Researcher: The target is a DUF3349 domain-containing protein from a Gammaproteobacteria bacterium: MSNTQNSELERRVDEVLFYIWDPFGFKGEPFARTEYRNYVEEVLNCLQDAKSANELTALLIDIVENRMGLVFSPEKSQTVGKLLFRHKKTIESET
The starting nanobody, numbered sequentially like the target, is: DVQLVESGGGLVHPGGSLRLSCAASGRTSSIQALGWFRQAPGKDREFVAAITPRNGRTYYADSVQGRFTISRDNDKNSVYLQMNSLKPEDTAVYYCAALALTTSSGGGLTWAYWGRGTQVTVSS

Folding the sequences together gives this model.
Amino acid sequence: MSNTQNSELERRVDEVLFYIWDPFGFKGEPFARTEYRNYVEEVLNCLQDAKSANELTALLIDIVENRMGLVFSPEKSQTVGKLLFRHKKTIESET
Amino acid sequence: DVQLVESGGGLVHPGGSLRLSCAASGRTSSIQALGWFRQAPGKDREFVAAITPRNGRTYYADSVQGRFTISRDNDKNSVYLQMNSLKPEDTAVYYCAALALTTSSGGGLTWAYWGRGTQVTVSS
């Protein structure tokens, strides 16, 4: 994946985590835009090496339940994992 | 219903300290996190800190990391915010808030309960 493709994927990961995943419910709070930035790099690194959406889903569930200590829908984490993996595949196909 | 009551606000010199308290009462079984937000006049409300009772993890906005400490009472739905090394830019109304599961979000979380706020003023 090129540097330009990596930058675009990072931007999409940042947007998906804040607007769609959002386990702390910060959507609609403009000041909170950066609150998931610490996870963006980790998710991006997982996504670059992932062979399926399942790896993203597992990481997202681990972050929410084991690091944040929240109860959050596993189905939402799965939906987000599939969305992230689809973004990767789309960017890779836009060579 | 959940009720959140803040206390401990006041006027302090730069470099000083304050400790805020928040007591939660009512139907608290749905609460997943307790936290603090703040709003300065004319500005957007911002996240300050949160603690999750399930595992005791704490979360801080970058602007307060290392200066503020959130904690909770054992056996209580009460939280405290110890604010050290206060700066004029920390001047705001501080709100206690509770993160709860809602049925309308399909298992998502929202900051559904809010206190009335307590004023913190840091004056040089």

Modeller: Every structure and outcome here is predicted, and nothing rests on binding measurements.

Researcher: The first trial is Gln32Ile + Trp111Ile. Binder Gln32 and Trp111 hydrogen-bond to the target backbone at Val71 and Phe24, respectively. What happens?

Modeller: The pair scores far below the start and cannot be placed reliably on the target. An isoleucine side chain can make neither bond, which may be why.

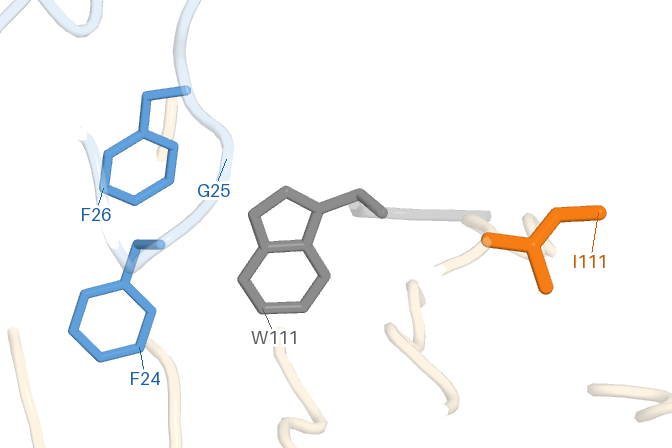
Trp111Ile is overlaid on the earlier pose near target Phe24, Gly25 and Phe26, with the old side chain gray, the new orange and the target blue. Throughout, dashed lines are the polar contacts of just the one model drawn; some don't hold up in repeat predictions, and the text doesn't count them.

Researcher: Next is Thr52Val + Tyr59Ile + Ser104Asp + Gly108Leu. Thr52 bonds to target Met68's backbone, while Tyr59 rests on target Phe24 and Met68 and bonds to the Arg67 and Met68 backbone. Ser104 has no lasting partner, and Gly108 grazes target Phe72.

Modeller: This scores above the start and becomes the running best. Val52 nestles against target Phe24, Gly69 and Leu70, Ile59 against Phe24, and Leu108 against Phe72 and Lys76, while Asp104 stays free. Nonpolar contact seems to outweigh the lost hydrogen bonds, including binder Arg54's to target Leu70.

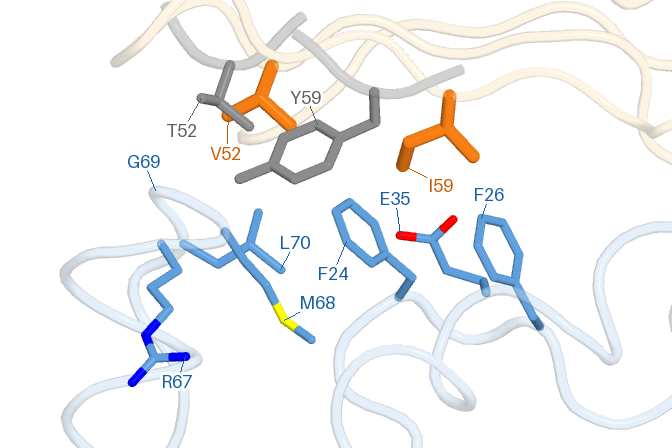
Thr52Val + Tyr59Ile is shown with target Phe24, Met68, Gly69 and Leu70.

Researcher: What about Gln32Asp + Ile59Tyr + Thr110Ser + Trp111Tyr? Gln32 holds target Val71, Ile59 meets target Phe24, and Trp111 spans target Phe24 and Phe26. Thr110 makes no consistent contact.

Modeller: It scores far below the running best, with no dependable binding arrangement. The shorter Asp32 and reshaped ring at 111 may miss their backbone partners, though neither is isolated.

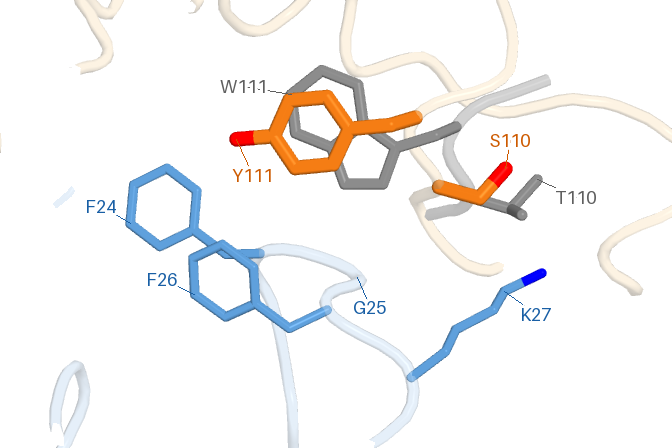
Trp111Tyr + Thr110Ser appears beside target Phe24, Phe26 and Lys27.

Researcher: And Val52Thr alone, where valine touches target Phe24, Gly69 and Leu70?

Modeller: The reversion scores below the running best. Threonine regains its bond to target Met68's backbone but gives up those contacts. The two side chains are nearly the same shape, so this site apparently prefers a methyl to a hydroxyl.

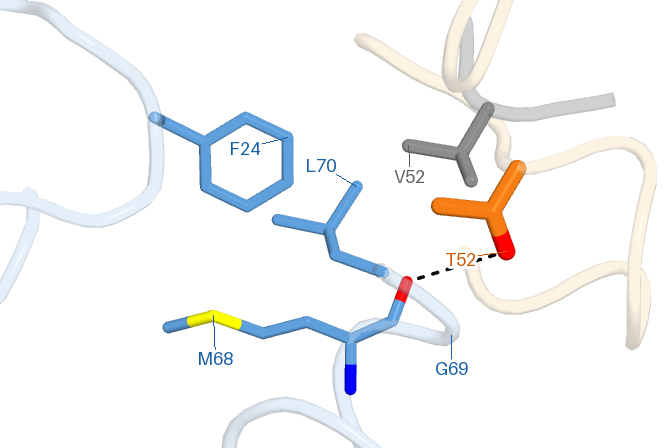
Val52Thr is drawn among target Phe24, Met68, Gly69 and Leu70.

Researcher: How does Val52Leu + Arg57Asp + Ile59Tyr + Leu109Ile fare? Val52 and Ile59 share target Phe24, Arg57 leans on target Met68, and Leu109 covers target Leu70 and Phe72.

Modeller: It scores far below the running best, and its placement is uncertain. Extra bulk at 52 or the charge reversal at 57 could be responsible, but no reliable contacts settle it.

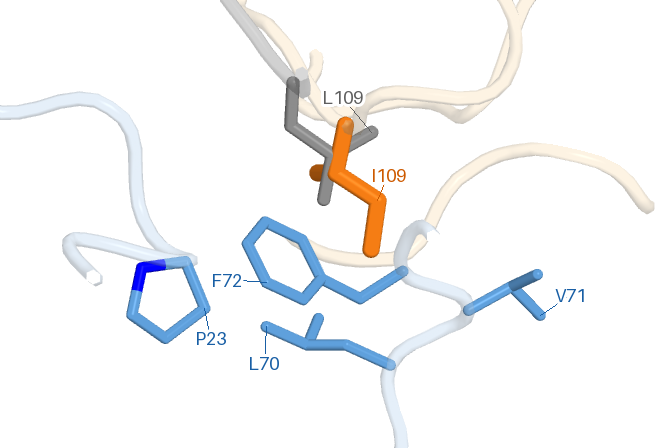
Leu109Ile is shown near target Leu70, Val71 and Phe72.

Researcher: Consider Gln32Tyr + Val52Leu + Asn55Gly + Arg57Ser. Gln32 bonds to target Val71, Val52 sits by target Leu70, Asn55 brushes target Arg67 through Gly69, and Arg57 meets target Met68.

Modeller: This combination scores far below the running best, and no convincing complex emerges. Larger residues at 32 and 52 might crowd the target loop.

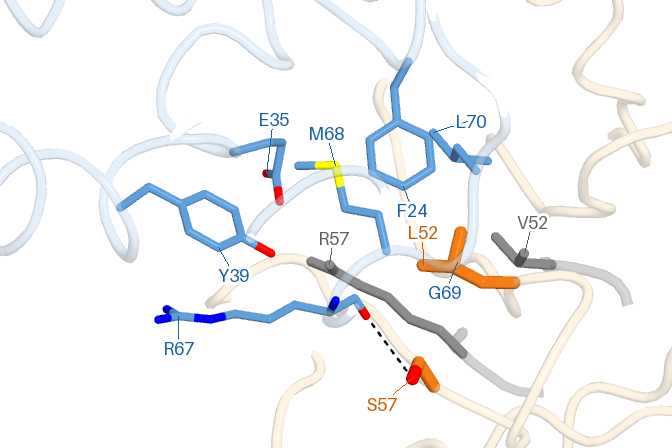
Val52Leu + Arg57Ser appears with target Phe24, Arg67, Met68 and Leu70.

Researcher: What of Gln32Tyr + Trp111Leu, at the residues that bond to the backbone of target Val71 and Phe24?

Modeller: Together they score far below the running best, without a trustworthy pose. As in the first trial, losing those bonds is a plausible cause, but the two positions cannot be separated.

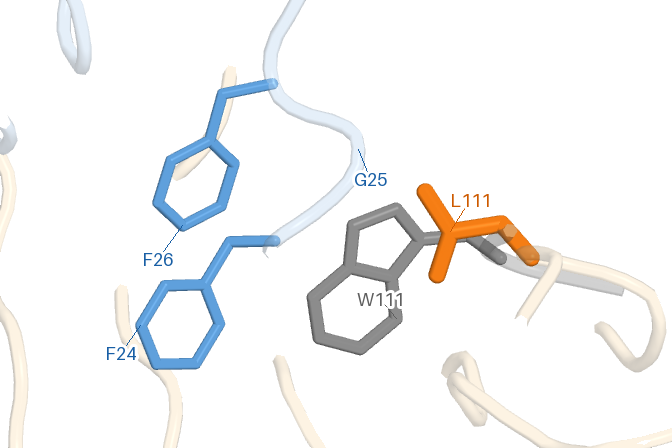
Trp111Leu is overlaid on the earlier pose beside target Phe24, Gly25 and Phe26.

Researcher: Next is Arg57Asn. The arginine lies against target Met68.

Modeller: That scores far above the running best and is carried forward. Asn57 still touches target Met68 and also hydrogen-bonds to its backbone, while binder Asp62 gains a salt bridge with target Arg37. The short amide probably reaches that backbone more neatly than a long, flexible arginine.

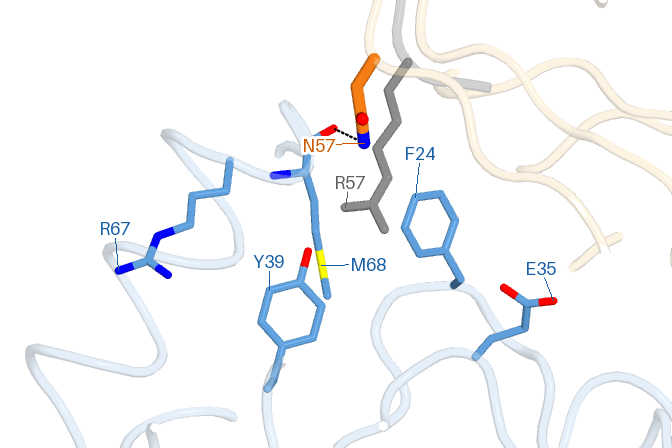
Arg57Asn is drawn with target Glu35, Tyr39, Arg67 and Met68.

Researcher: And Val52Asn + Gly107Ala? Val52 contacts target Phe24, Gly69 and Leu70, and Gly107 skims target Phe72 and Ser73.

Modeller: The variant scores far below the running best and has no settled position on the target. A polar residue at 52 may again suit the nonpolar patch poorly, although the alanine could contribute.

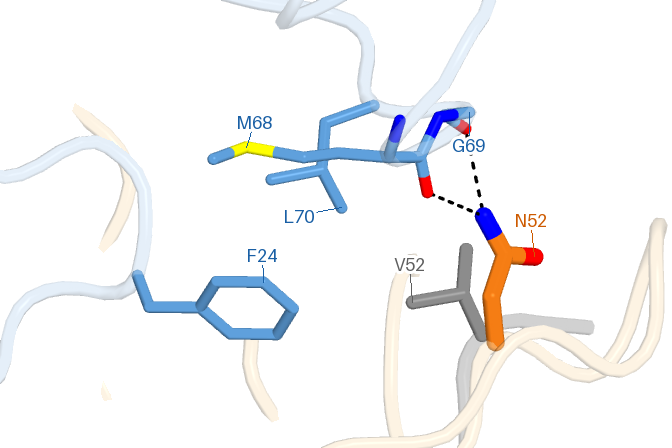
Val52Asn is shown with target Phe24, Gly69 and Leu70.

Researcher: How about Gly107Arg + Leu109Ala? Gly107 only just reaches target Phe72 and Ser73, whereas Leu109 rests on target Leu70 and Phe72.

Modeller: It scores about level with the running best, which stays. Arg107 lies along target Val71, Phe72 and Ser73, Ala109 merely grazes target Pro23 and Gly25, and binder Gln32 picks up target Leu70. The gains may offset the missing leucine.

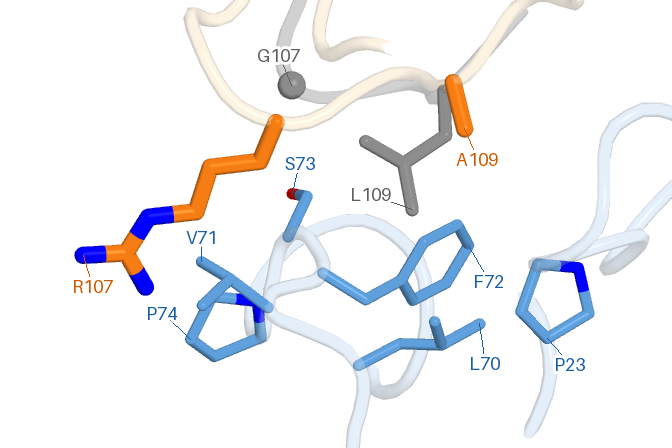
Gly107Arg + Leu109Ala appears beside target Pro23 and Leu70 through Ser73.

Researcher: Take Gln32Ile + Arg54Gln + Leu99Ile + Leu109Val. Gln32 bonds to the target backbone at Val71, and Arg54 at Glu65 and Gly69. Both leucines touch target Leu70, with Leu99 also on target Phe24.

Modeller: The set scores far below the running best, leaving the binding geometry unresolved. Disrupted backbone bonds could explain it, as could replacing leucines with side chains that branch closer to the main chain.

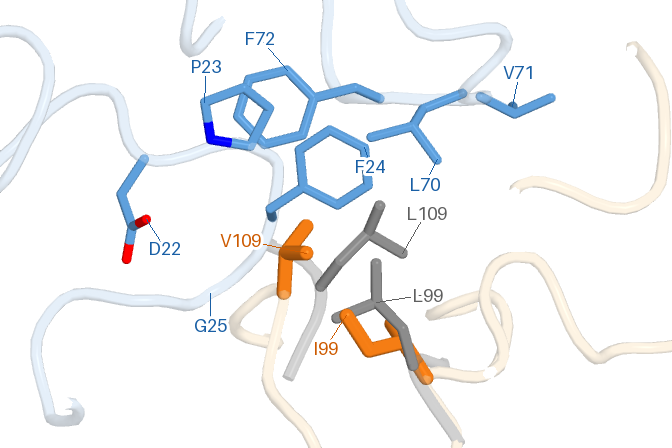
Leu109Val + Leu99Ile is overlaid on the earlier pose near target Phe24, Leu70 and Phe72.

Researcher: What does Gly106His + Leu108Ile do? Gly106 has no regular partner, and Leu108 contacts target Phe72 and Lys76.

Modeller: It scores roughly even with the running best and is not kept. His106 finds no partner, and Ile108 only brushes target Lys76, suggesting that close contact at 108 is dispensable.

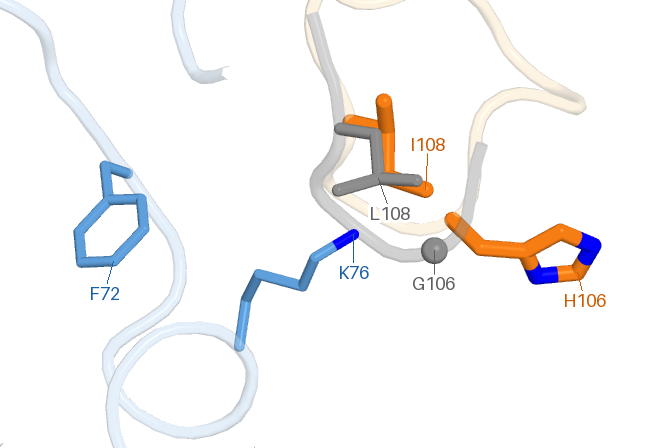
Leu108Ile + Gly106His is drawn with target Phe72 and Lys76.

Researcher: Then Gln32Tyr + Leu99Val + Leu109Asn + Trp111Phe? Gln32 and Trp111 bond to the target backbone, and the leucines cover target Phe24, Leu70 and Phe72 between them.

Modeller: This scores far below the running best, with no credible docking. Phenylalanine lacks tryptophan's hydrogen-bonding NH, and asparagine is polar where the target is greasy, but any of the substitutions could matter.

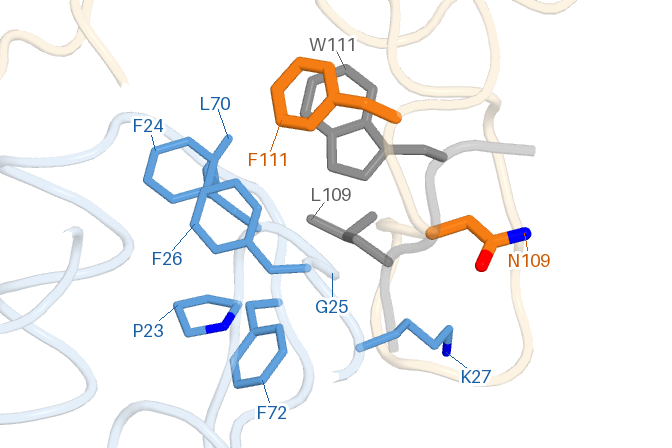
Leu109Asn + Trp111Phe is shown near target Phe24, Phe26, Leu70 and Phe72.

Researcher: Next is Arg54Lys + Ile59Arg + Leu99Tyr + Leu109Met. Arg54 bonds to target Glu65 and Gly69, Ile59 touches target Phe24 and Phe26, and the leucines share target Leu70.

Modeller: The result scores far below the running best. Arg59 gains a salt bridge to target Glu35 and a hydrogen bond to target Tyr39, and Tyr99 bonds to the target backbone at Pro23 and Gly25. However, binder positions 54 and 57 lose their backbone bonds, and 99 and 109 leave target Leu70. The new polar contacts apparently cannot repay those losses.

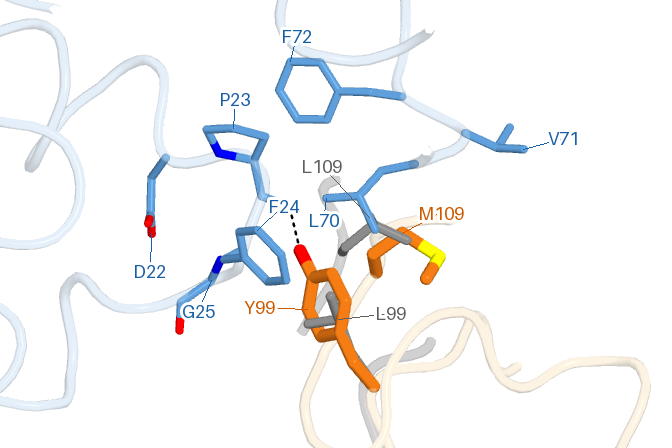
Leu99Tyr + Leu109Met appears with target Pro23, Phe24, Gly25 and Leu70.

Researcher: And Ile59Val + Leu101Pro? Ile59 sits against target Phe24 and Phe26, while Leu101 has no stable contact.

Modeller: The pair scores above the running best and replaces it. Val59 meets target Phe24 and Glu35, binder Phe47 gains target Ala32, and binder Asp62 bonds to target Thr34. Pro101 stays off the target. The smaller valine may let the framework settle closer, or proline may stiffen CDR3; neither is isolated.

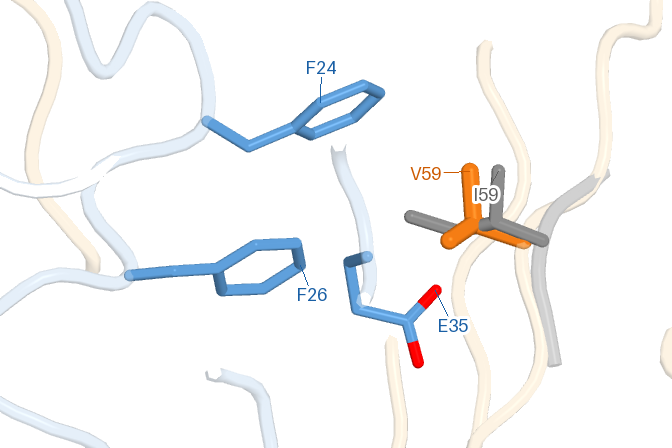
Ile59Val is drawn beside target Phe24, Phe26 and Glu35.

Researcher: What about Asn55His? The asparagine now hydrogen-bonds to target Arg67's backbone.

Modeller: Histidine scores below the running best. It rests on target Gly69 without that bond, and binder Arg54 and Asn57 lose their bonds to target Glu65 and Met68, respectively. The ring seems to unsettle its CDR2 neighbours.

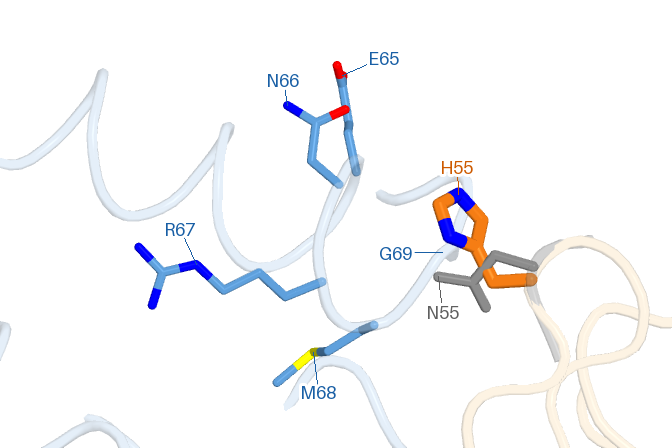
Asn55His is shown along target Glu65 through Gly69.

Researcher: How does Leu99Val + Leu108Pro compare? Leu99 bridges target Phe24 and Leu70, and Leu108 meets target Phe72 and Lys76.

Modeller: It scores far below the running best. Val99 scarcely reaches target Phe24, and Pro108 keeps no lasting contact. Since reduced contact at 108 is tolerated in another trial, the shortening at 99 is a likely cause, though proline could also distort the loop.

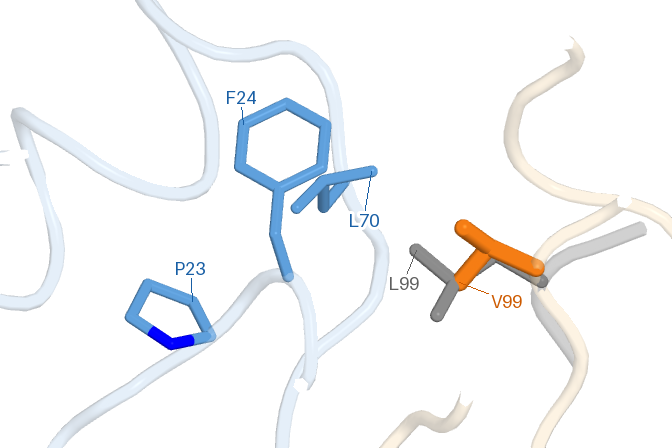
Leu99Val appears with target Pro23, Phe24 and Leu70.

Researcher: And Leu99Phe alone, at that same site between target Phe24 and Leu70?

Modeller: Phenylalanine scores far below the running best. It lies on target Pro23, Phe24 and Gly25 but leaves Leu70, and binder Gly106 loses its backbone bond to target Ser73. The site appears to need leucine's shape as well as its hydrophobicity.

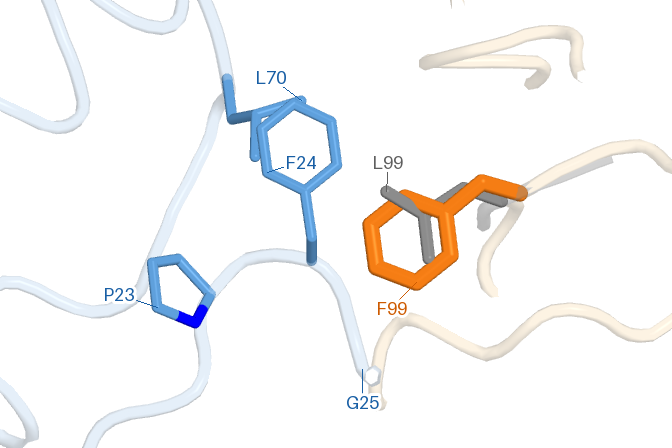
Leu99Phe is drawn among target Pro23, Phe24, Gly25 and Leu70.

Researcher: Which design is best overall?

Modeller: It carries Thr52Val + Arg57Asn + Tyr59Val + Leu101Pro + Ser104Asp + Gly108Leu, scores far above the start and has a confidently predicted interface. Its sequence is: DVQLVESGGGLVHPGGSLRLSCAASGRTSSIQALGWFRQAPGKDREFVAAIVPRNGNTVYADSVQGRFTISRDNDKNSVYLQMNSLKPEDTAVYYCAALAPTTDSGGLLTWAYWGRGTQVTVSS

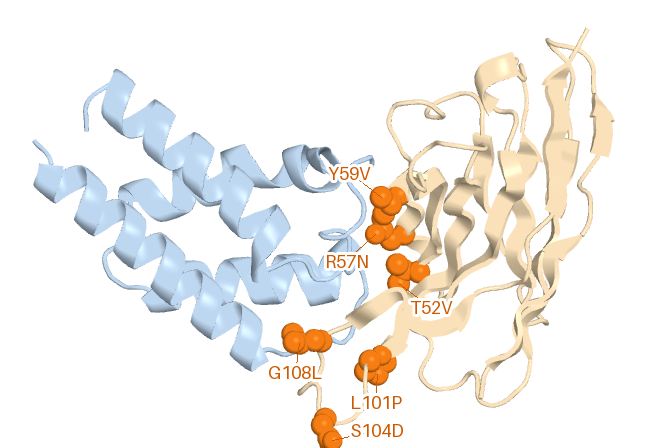
The final complex shows the target in pale blue and the binder in pale orange, with side chains that differ from the start as orange spheres.

Researcher: So what does this target want from a binder?

Modeller: The predictions favor closely fitted aliphatic side chains around target Phe24, Leu70 and Phe72. Single substitutions support binder Val52 and Leu99, while Val59 is supported only in combination. Binder positions 108 and 109 look more adaptable, at least when a neighbour changes too.

They also favor hydrogen bonds to the target's loop backbone, most clearly from binder Asn55 and Asn57. Binder Gln32, Arg54 and Trp111 make such bonds too and seem worth keeping, though none is changed alone. In the framework, Phe47 covers target Phe26, and Arg45 and Asp62 pair with target Glu29 and Arg37, respectively.

The predictions disfavor a polar residue at binder position 52, histidine at 55, an aromatic ring at 99, and new polar contacts that come at the cost of established ones.